An isoleucine on a loop of cellulose synthase from Rhodoferax koreense sits at the heart of this site, next to a glutamine and a largely hydrophobic patch of strands. The binder facing it is a nanobody (VHH) of 121 residues. Every structure and outcome here is computed from predicted models of the interface, and none is measured.

Target sequence: MQSLIQIFKLDEVKKGIAKKTGNPYEIHTAQAALIDENGQIDTVGVLDIPPALREKVQPGLYAGSFAMKTNFQSGRIESVLTGLVPHVVRAAPPAPSTPAAKA

Starting nanobody: QVQLVESGGGLVQAGGSLRLSCAASGFTISSYAAWWYRQAPGKEREWVAAINSADDSTWYADSVKGRFTISRDNAKNTVYLQMNSLKPEDTAVYYCNVFRLDSSGEVSFYWGQGTQVTVSA

Co-folded model of the target and the binder:
């Protein structure tokens, strides 16, 4: 089952200093919708974007990969985005399949 | 030919209301999820509202929740955005977008050209 993600916008990066280590950290999020295999909106919300992926991300449609990982600070198992592949959008399919775009 | 056209924008005083329409021609909007976005001058485009095709479930950005309502009228092939209690910060060009995944796995994805909403103090 492929997970589609519509990214609306990247949020402003939040930066801080970890109290225990003094190390800087950054929080990267996006406003996004998760779309099911039938093209219906499953949910809309805030998606954590791994910093390694942020530089490649802009608003658009993606195929997303997730893995279950332990959050080091809370100890909770959570779903973490691990990959984003731009979904090739053929909104102008071969002209005959849509009444006007065909032309 | 395929078109998605927004209308209903204009100038309105703060506290007022507008109803935006997003009319589809050349295709049937009933099988599409629909979205409203807006973009103010000098700012990034912002998602506003969404409506599913199957069950008409709706979602709203926090900034408009309680004031805006997205709806659809499949008989008129149109999606609406009712905007109440408008504020100057709602001033933007509003865009309609529709999305569908067909049985072959192909995405159909259309944007309108936008309609200007200006809210004066």
């Amino acid at each position: 089952m492929q997970s589609l993600i519509q990214i609306f916008k990247l949020d402003e990066v939040k930066k801080g200093i970890a109290k225990k280590t003094g190390n800087p950290y950054e929080i990267h999020t996006a406003q996004a919708a998760l779309i099911d295999e039938n093209g219906q909106i499953d949910t809309v919300g805030v998606l954590d974007i791994p910093p390694a992926l942020r530089e490649k991300v802009q608003p658009g449609l993606y195929a997303g990969s997730f893995a279950m990982k332990t959050n080091f600070q809370s100890g909770r198992i959570e779903s973490v985005l691990t990959g984003l592949v731009p979904h090739v959008v053929r909104a102008a399919p071969p002209a005959p399949s849509t009444p006007a775009a065909k032309a | 030919q395929v078109q998605l056209v927004e209308s209903g924008g204009g100038l309105v005083q703060a506290g007022g209301s507008l109803r935006l329409s997003c009319a589809a021609s050349g295709f049937t909007i009933s099988s599409y999820a629909a979205w409203w976005y807006r973009q103010a001058p000098g700012k990034e485009r912002e998602w506003v509202a969404a409506i599913n095709s199957a069950d008409d479930s709706t979602w709203y950005a926090d900034s408009v929740k309680g004031r805006f309502t997205i709806s659809r009228d499949n008989a008129k092939n149109t999606v609406y955005l009712q905007m109440n209690s408008l504020k100057p910060e709602d001033t933007a060009v509003y865009y309609c977008n529709v999305f569908r995944l067909d049985s072959s796995g192909e995405v159909s994805f259309y944007w309108g050209q936008g309609t200007q909403v200006t809210v004066s103090a």

Numbering runs sequentially along each chain and follows no antibody scheme. The isoleucine is target Ile41. Each design modifies the incumbent, the best design so far, and its changes carry forward only if it takes that place.

In CDR2, binder Asn52 rests against target Gln40 and Ile41 and hydrogen-bonds to the Ile41 backbone. What does Asn52→Leu do?

Prediction: The design ranks worse, and no reliable binding pose emerges. Leucine is similar in size but has no amide, so losing the hydrogen bond is the likely cost.

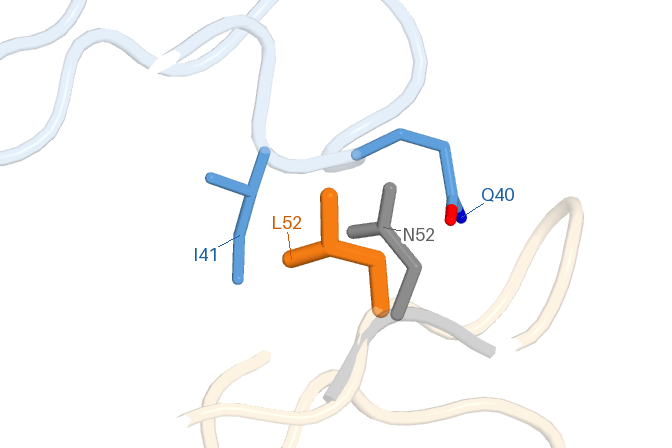
Asn52→Leu laid onto the earlier pose, with the old side chain gray, the new one orange, and target Gln40 and Ile41 blue. In every panel, a dashed line is a polar contact in that particular model; a bond that most other predictions lack is treated as absent in the text.

Neither Gly26 nor Phe27 in CDR1 keeps a steady contact with the target. How do Gly26→Asp and Phe27→Leu fare together?

Prediction: The pair comes out behind, with an uncertain pose. Contacts do not explain this, though either original residue may help shape CDR1.

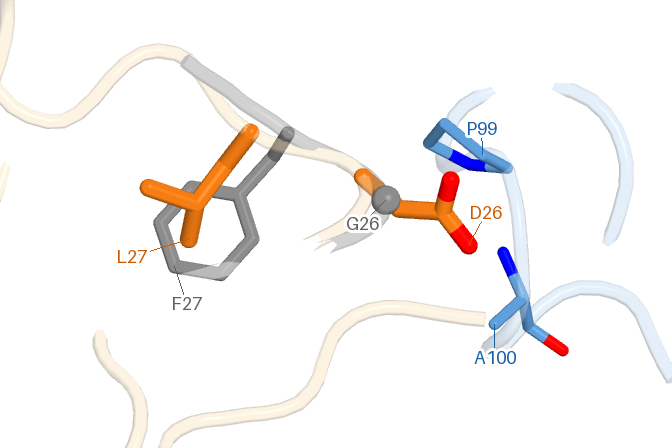
Gly26→Asp and Phe27→Leu laid onto the earlier pose, with target Pro99 and Ala100.

In CDR3, Phe99 lies against target Ile35, Gly39 and Leu61, while Tyr110 has no regular partner. What follows from Phe99→Tyr with Tyr110→Ser?

Prediction: This is expected to be a weaker binder, and its placement is unclear. A hydroxyl may be costly in the hydrophobic surroundings of Phe99, but the loss of the Tyr110 ring could also matter.

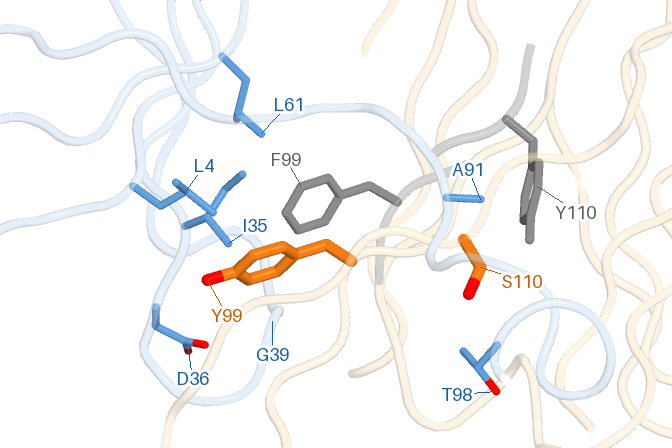
Phe99→Tyr and Tyr110→Ser, with target residues including Ile35, Gly39 and Leu61.

Ser108 in CDR3 makes no lasting target contact. Does Ser108→Thr matter?

Prediction: The design ranks better and becomes the incumbent. Thr108 meets target Ala92 and the pose shifts, taking binder Asn52 off target Gln40. The extra methyl group plausibly supplies a small hydrophobic contact, although the shift may contribute too.

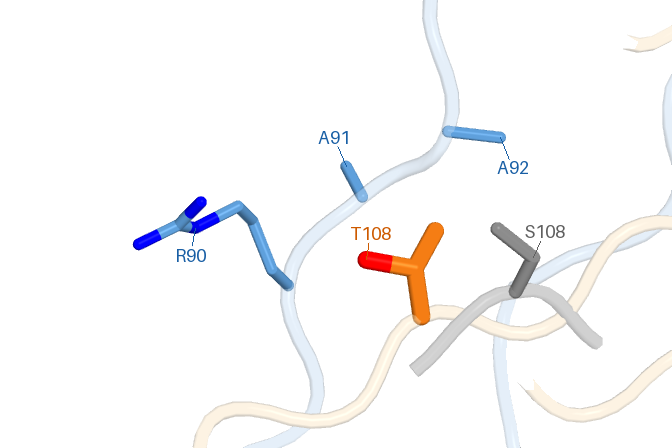
Ser108→Thr beside target Arg90, Ala91 and Ala92.

Ser31 in CDR1 grazes target Gln40, and Glu106 in CDR3 forms a salt bridge with target Arg90. What is the effect of Ser31→Thr with Glu106→Asp?

Prediction: The predicted effect is about neutral, so the incumbent stays. Thr31 still only brushes Gln40, while Asp106 keeps the salt bridge and leans on Arg90. Either acid seems able to reach that positive charge.

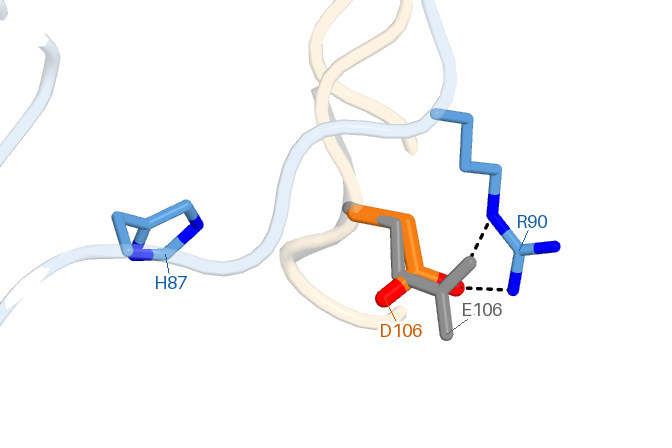
Glu106→Asp with target His87 and Arg90.

Binder Asn52 still touches target Ile41 and bonds to its backbone. How does Asn52→Tyr compare?

Prediction: It ranks far worse, with no dependable pose. Tyrosine can form hydrogen bonds, but its ring is probably too bulky and its hydroxyl too distant to replace the short amide.

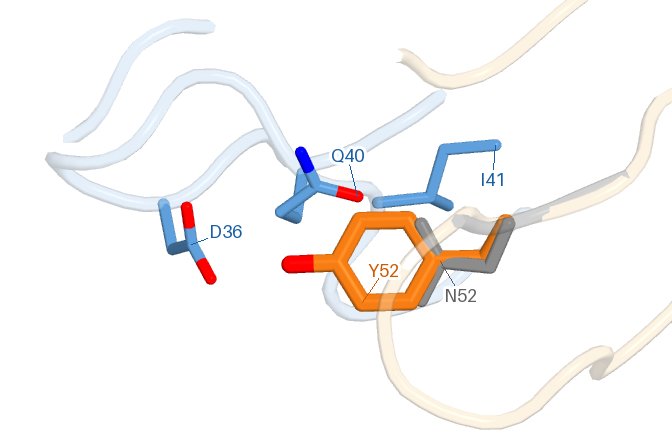
Asn52→Tyr laid onto the earlier pose, with target Asp36, Gln40 and Ile41.

Leu101 in CDR3 contacts target Leu4, Glu37 and Gly39, while binder Ser31 skims target Gln40. What about Ser31→Leu with Leu101→Asn?

Prediction: The predicted effect is strongly negative, and the pose is unresolved. A polar amide probably suits target Leu4 less well than leucine does, though the change at binder position 31 may share the blame.

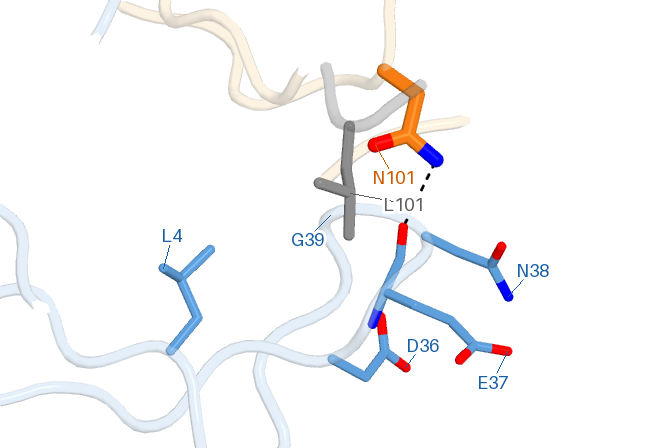
Leu101→Asn with target Leu4 and Asp36 through Gly39.

In CDR2, Asn52 bonds to the backbone of target Ile41, and Ser53 bonds to target Gln40 through both backbone and side chain. What happens with Asn52→Pro and Ser53→Lys?

Prediction: The design falls far behind and has no trustworthy pose. The amide and hydroxyl that held the target loop are both gone, and proline may also distort CDR2.

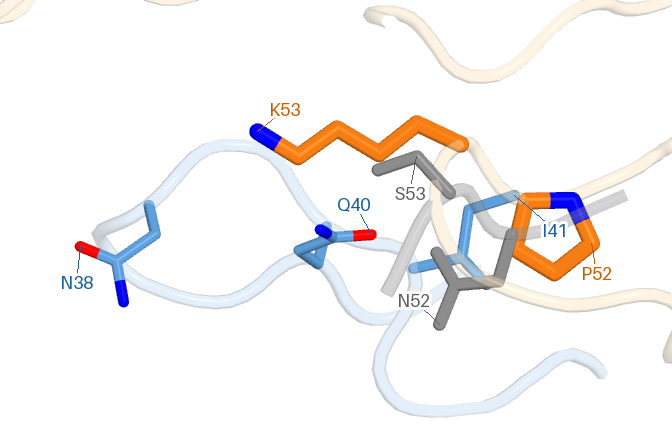
Asn52→Pro and Ser53→Lys with target Asn38, Gln40 and Ile41.

Tyr32 in CDR1 has no steady target partner, whereas binder Leu101 meets target Leu4, Glu37 and Gly39. How do Tyr32→Trp and Leu101→Phe fare?

Prediction: A much weaker binder is expected, and it cannot be placed with confidence. Both side chains grow, so crowding is a plausible cause, either at the interface or within the nanobody.

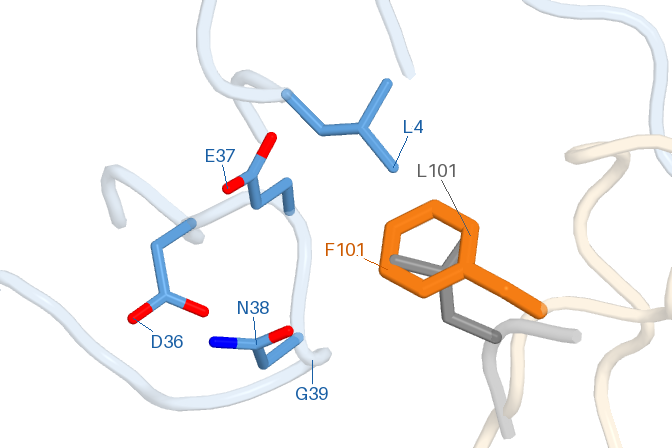
Leu101→Phe with target Leu4 and Asp36 through Gly39.

Binder Ser53 hydrogen-bonds to target Gln40, and binder Thr108 touches target Ala92. What do Ser53→His and Thr108→Pro bring?

Prediction: The pair ranks far worse, without a convincing pose. Histidine may be unable to mimic the small hydroxyl, or proline may bend CDR3 out of shape.

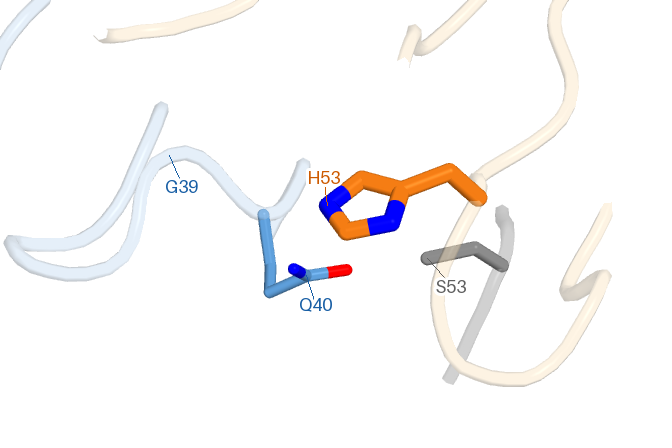
Ser53→His beside target Gly39 and Gln40.

In CDR1, Ser31 just reaches target Gln40 and Tyr32 has no consistent contact. Where do Ser31→Glu and Tyr32→Phe leave the design?

Prediction: It comes out about level, and neither change is kept. Both new residues merely graze Gln40, which suggests that they sit at the rim of the interface.

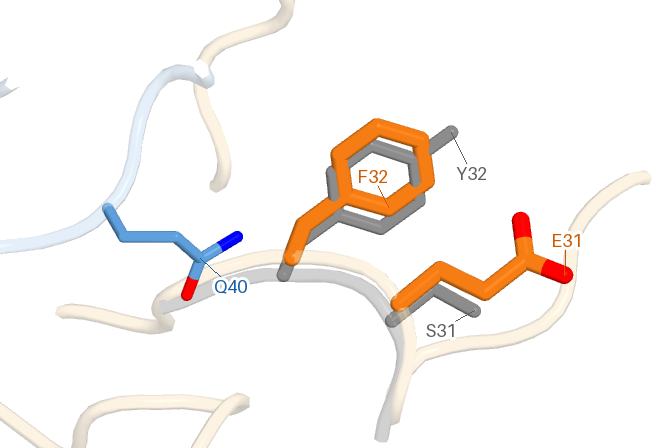
Ser31→Glu and Tyr32→Phe near target Gln40.

Trp59 in CDR2 covers target Ile41, Thr43 and Val44, and Phe109 in CDR3 touches target Val89 and Ala103. What results from Trp59→Phe with Phe109→Arg?

Prediction: The design is expected to be a much stronger binder and becomes the incumbent. Phe59 retains Ile41 and Val44. Arg109 still lies against Val89, while adding a hydrogen bond to target Gln6 and a backbone-to-backbone bond with target Arg90. Elsewhere, binder Trp35 and Asn52 pick up target Gln6 and Gln40 respectively, and binder Ala33 and Thr108 let go of target Ile41 and Ala92. Arginine plausibly fits because its long stem packs while its tip bonds, but this pair does not separate the two changes.

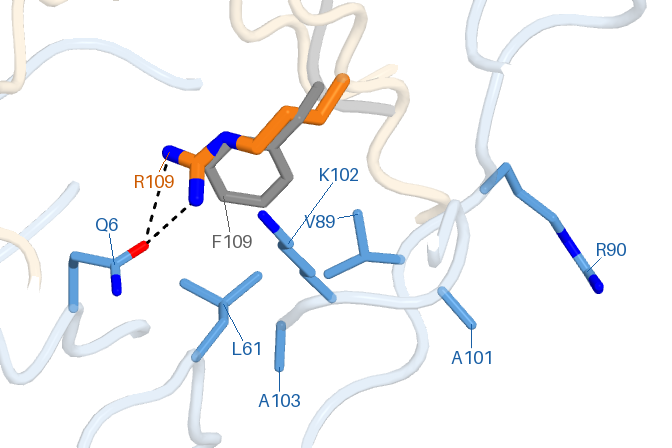
Phe109→Arg with target residues including Gln6, Val89 and Arg90.

Binder Leu101 now contacts target Leu4 and Glu37 through Gly39, and binder Arg109 engages target Gln6, Val89 and Arg90. How do Leu101→Ser and Arg109→Thr compare?

Prediction: They come out behind in the prediction. Ser101 loses Leu4 and only skims the loop, while Thr109 trades the arginine's contacts for a backbone bond with target Ala92. Both side chains seem too short to reach the former partners.

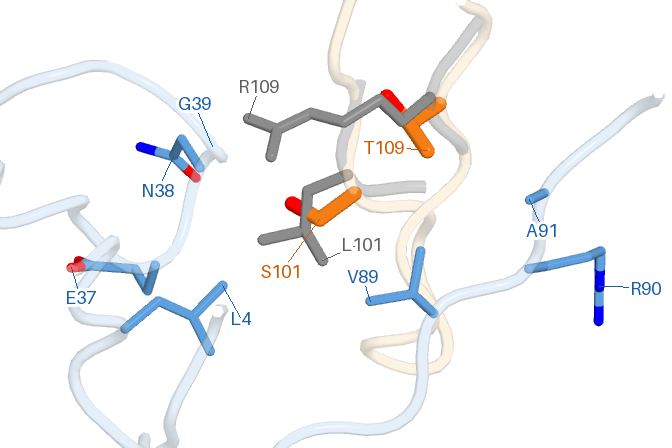
Leu101→Ser and Arg109→Thr with target residues including Leu4, Gly39, Val89 and Arg90.

Binder Phe59 rests on target Ile41 and Val44, and binder Phe99 on target Ile35, Gly39 and Leu61. What is the effect of Phe59→Tyr with Phe99→Trp?

Prediction: The design ranks far worse. Tyr59 keeps its packing and adds a hydrogen bond to the Ile41 backbone, but Trp99 holds only Ile35. Binder Trp35 and Tyr37 also lose target Ala33 and Phe8 respectively. The larger ring at position 99 is the likelier culprit, perhaps wedging the surfaces apart.

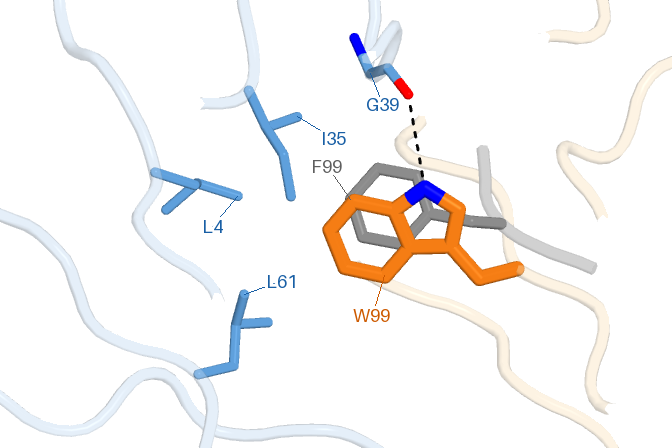
Phe99→Trp with target Leu4, Ile35, Gly39 and Leu61.

Ala54 in CDR2 touches target Gln40 and offers it a backbone hydrogen bond, while binder Tyr110 now lies on target Ala92. What do Ala54→Lys and Tyr110→Leu do?

Prediction: The ranking is about the same, and the incumbent holds. Lys54 keeps the bond without the packing, and Leu110 still meets Ala92, though binder Trp35 and Tyr37 lose some contact. Because the bond comes from the backbone, position 54 can probably accept other side chains.

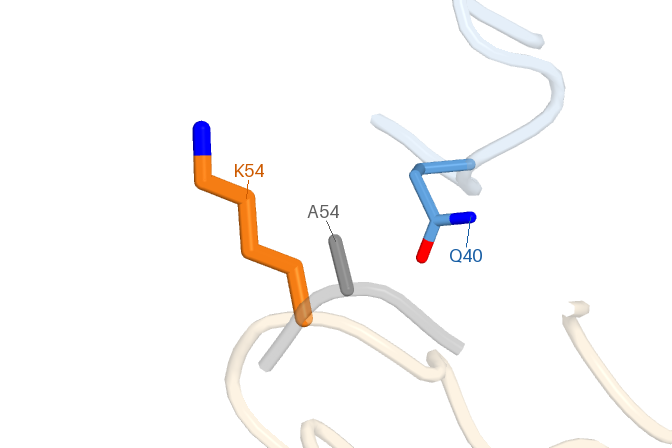
Ala54→Lys beside target Gln40.

Binder Ser53 bonds to target Gln40. Val107 in CDR3 sits among target Leu61, His87 and Val89 and pairs backbones with target Arg90. How do Ser53→Ile and Val107→Leu fare?

Prediction: The predicted effect is strongly negative. Leu107 keeps the same partners, and Ile53 keeps its backbone bond but replaces the side-chain bond with packing. Binder Ala54 stops packing against Gln40, and binder Gly105 loses its bond to His87. The missing hydroxyl is a likely cause, although leucine may also displace CDR3.

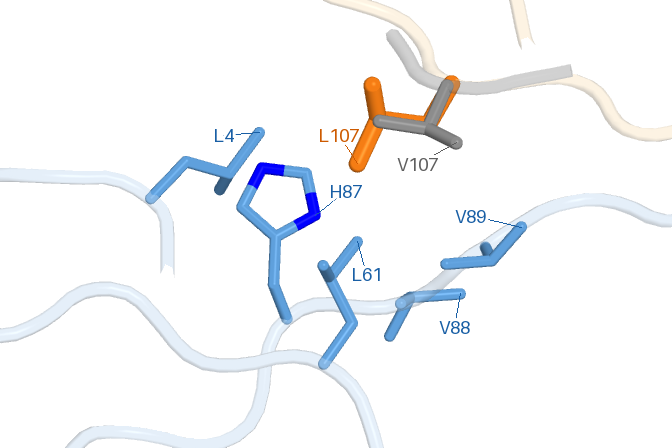
Val107→Leu with target residues including Leu61, His87 and Val89.

Ala33 in CDR1 now only brushes target Gly39, and Asp102 in CDR3 has no stable target contact. What follows from Ala33→Val with Asp102→Tyr?

Prediction: The design comes out ahead and becomes the incumbent. Val33 reaches target Gln40 and Ile41, Tyr102 finds no steady partner, and binder Leu101 releases target Glu37 and Asn38. Valine probably fills a gap against the loop, but an indirect contribution from Tyr102 remains possible.

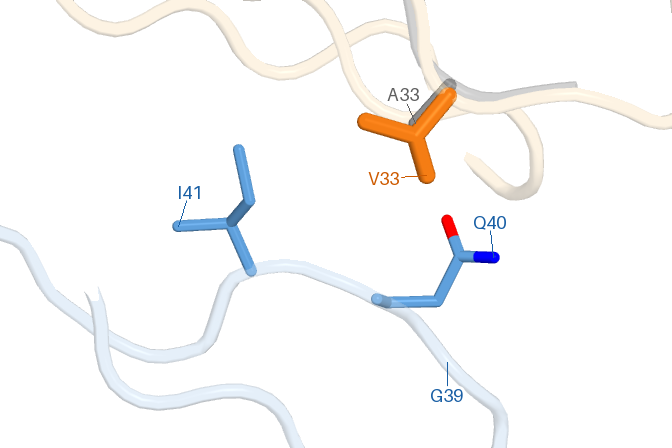
Ala33→Val with target Gly39, Gln40 and Ile41.

Binder Val33 presses against target Gln40 and Ile41, and the backbone of Gly105 in CDR3 bonds to target His87. What about Val33→Ala with Gly105→Pro?

Prediction: A weaker binder is expected. Pro105 preserves the bond, while the alanine again only grazes target Gly39. Binder Leu101 regains target Glu37 and Asn38, but binder Trp35 loses target Ala33 and binder Arg109 loses target Val89. This supports a role for valine, although proline may carry its own cost.

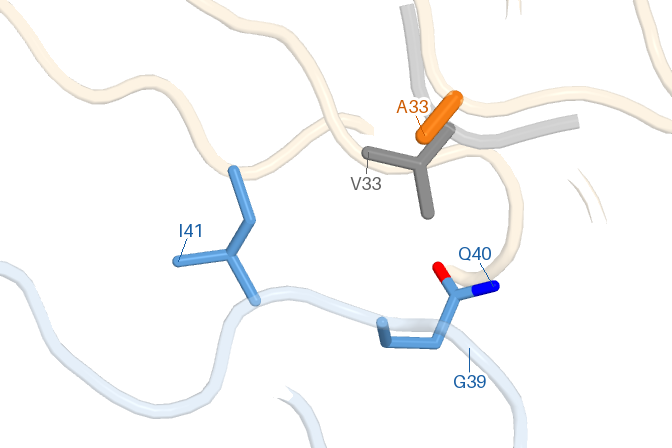
Val33→Ala with target Gly39, Gln40 and Ile41.

Ala50 in CDR2 scarcely reaches target Ile41. What does Ala50→Leu do?

Prediction: The design ranks about level and is not kept. Leu50 settles against Ile41 and binder Phe59 gains target Thr43, but binder Trp35 loses target Ala33 and Ile35. The gains and losses appear to cancel.

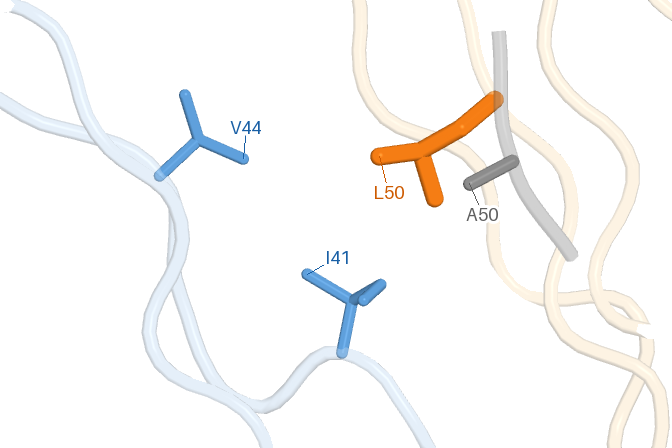
Ala50→Leu with target Ile41 and Val44.

The best design overall carries Ala33→Val, Trp59→Phe, Asp102→Tyr, Ser108→Thr and Phe109→Arg. It ranks far better than the start, and its interface is predicted with confidence.

Final nanobody: QVQLVESGGGLVQAGGSLRLSCAASGFTISSYVAWWYRQAPGKEREWVAAINSADDSTFYADSVKGRFTISRDNAKNTVYLQMNSLKPEDTAVYYCNVFRLYSSGEVTRYWGQGTQVTVSA

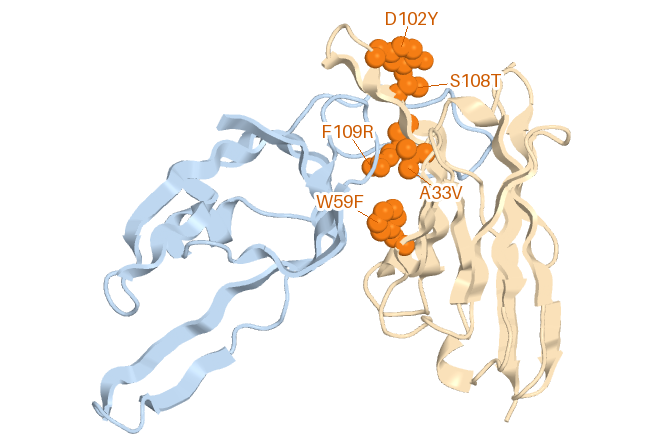
The final complex, with the target pale blue, the binder pale orange, and side chains that differ from the start as orange spheres.

At the target loop around Gln40 and Ile41, the predictions favor short hydrogen-bonding side chains, namely binder Asn52 and Ser53, with Val33 packing alongside. Over the hydrophobic patch they favor aromatic residues. Binder Trp35, Tyr37 and Trp47 gather around target Phe8, binder Phe59 covers target Ile41 and Val44, and binder Phe99 fits against target Ile35 and Leu61. Nearby, the medium-sized aliphatic side chain of binder Leu101 suits target Leu4.

Along target His87 to Ala92, the predictions favor a CDR3 that combines packing with backbone hydrogen bonds, using a compact valine at binder position 107 and an arginine at 109 that also reaches target Gln6. Binder positions 31, 50, 54, 106 and 110 tolerate some substitutions without clear gain.

The predictions argue most directly against replacing binder Asn52. Less certainly, because the changes come in pairs, they also disfavor removing the hydroxyl at binder position 53, enlarging the ring at 99, putting a polar or aromatic residue at 101, and introducing proline into the contacting loops.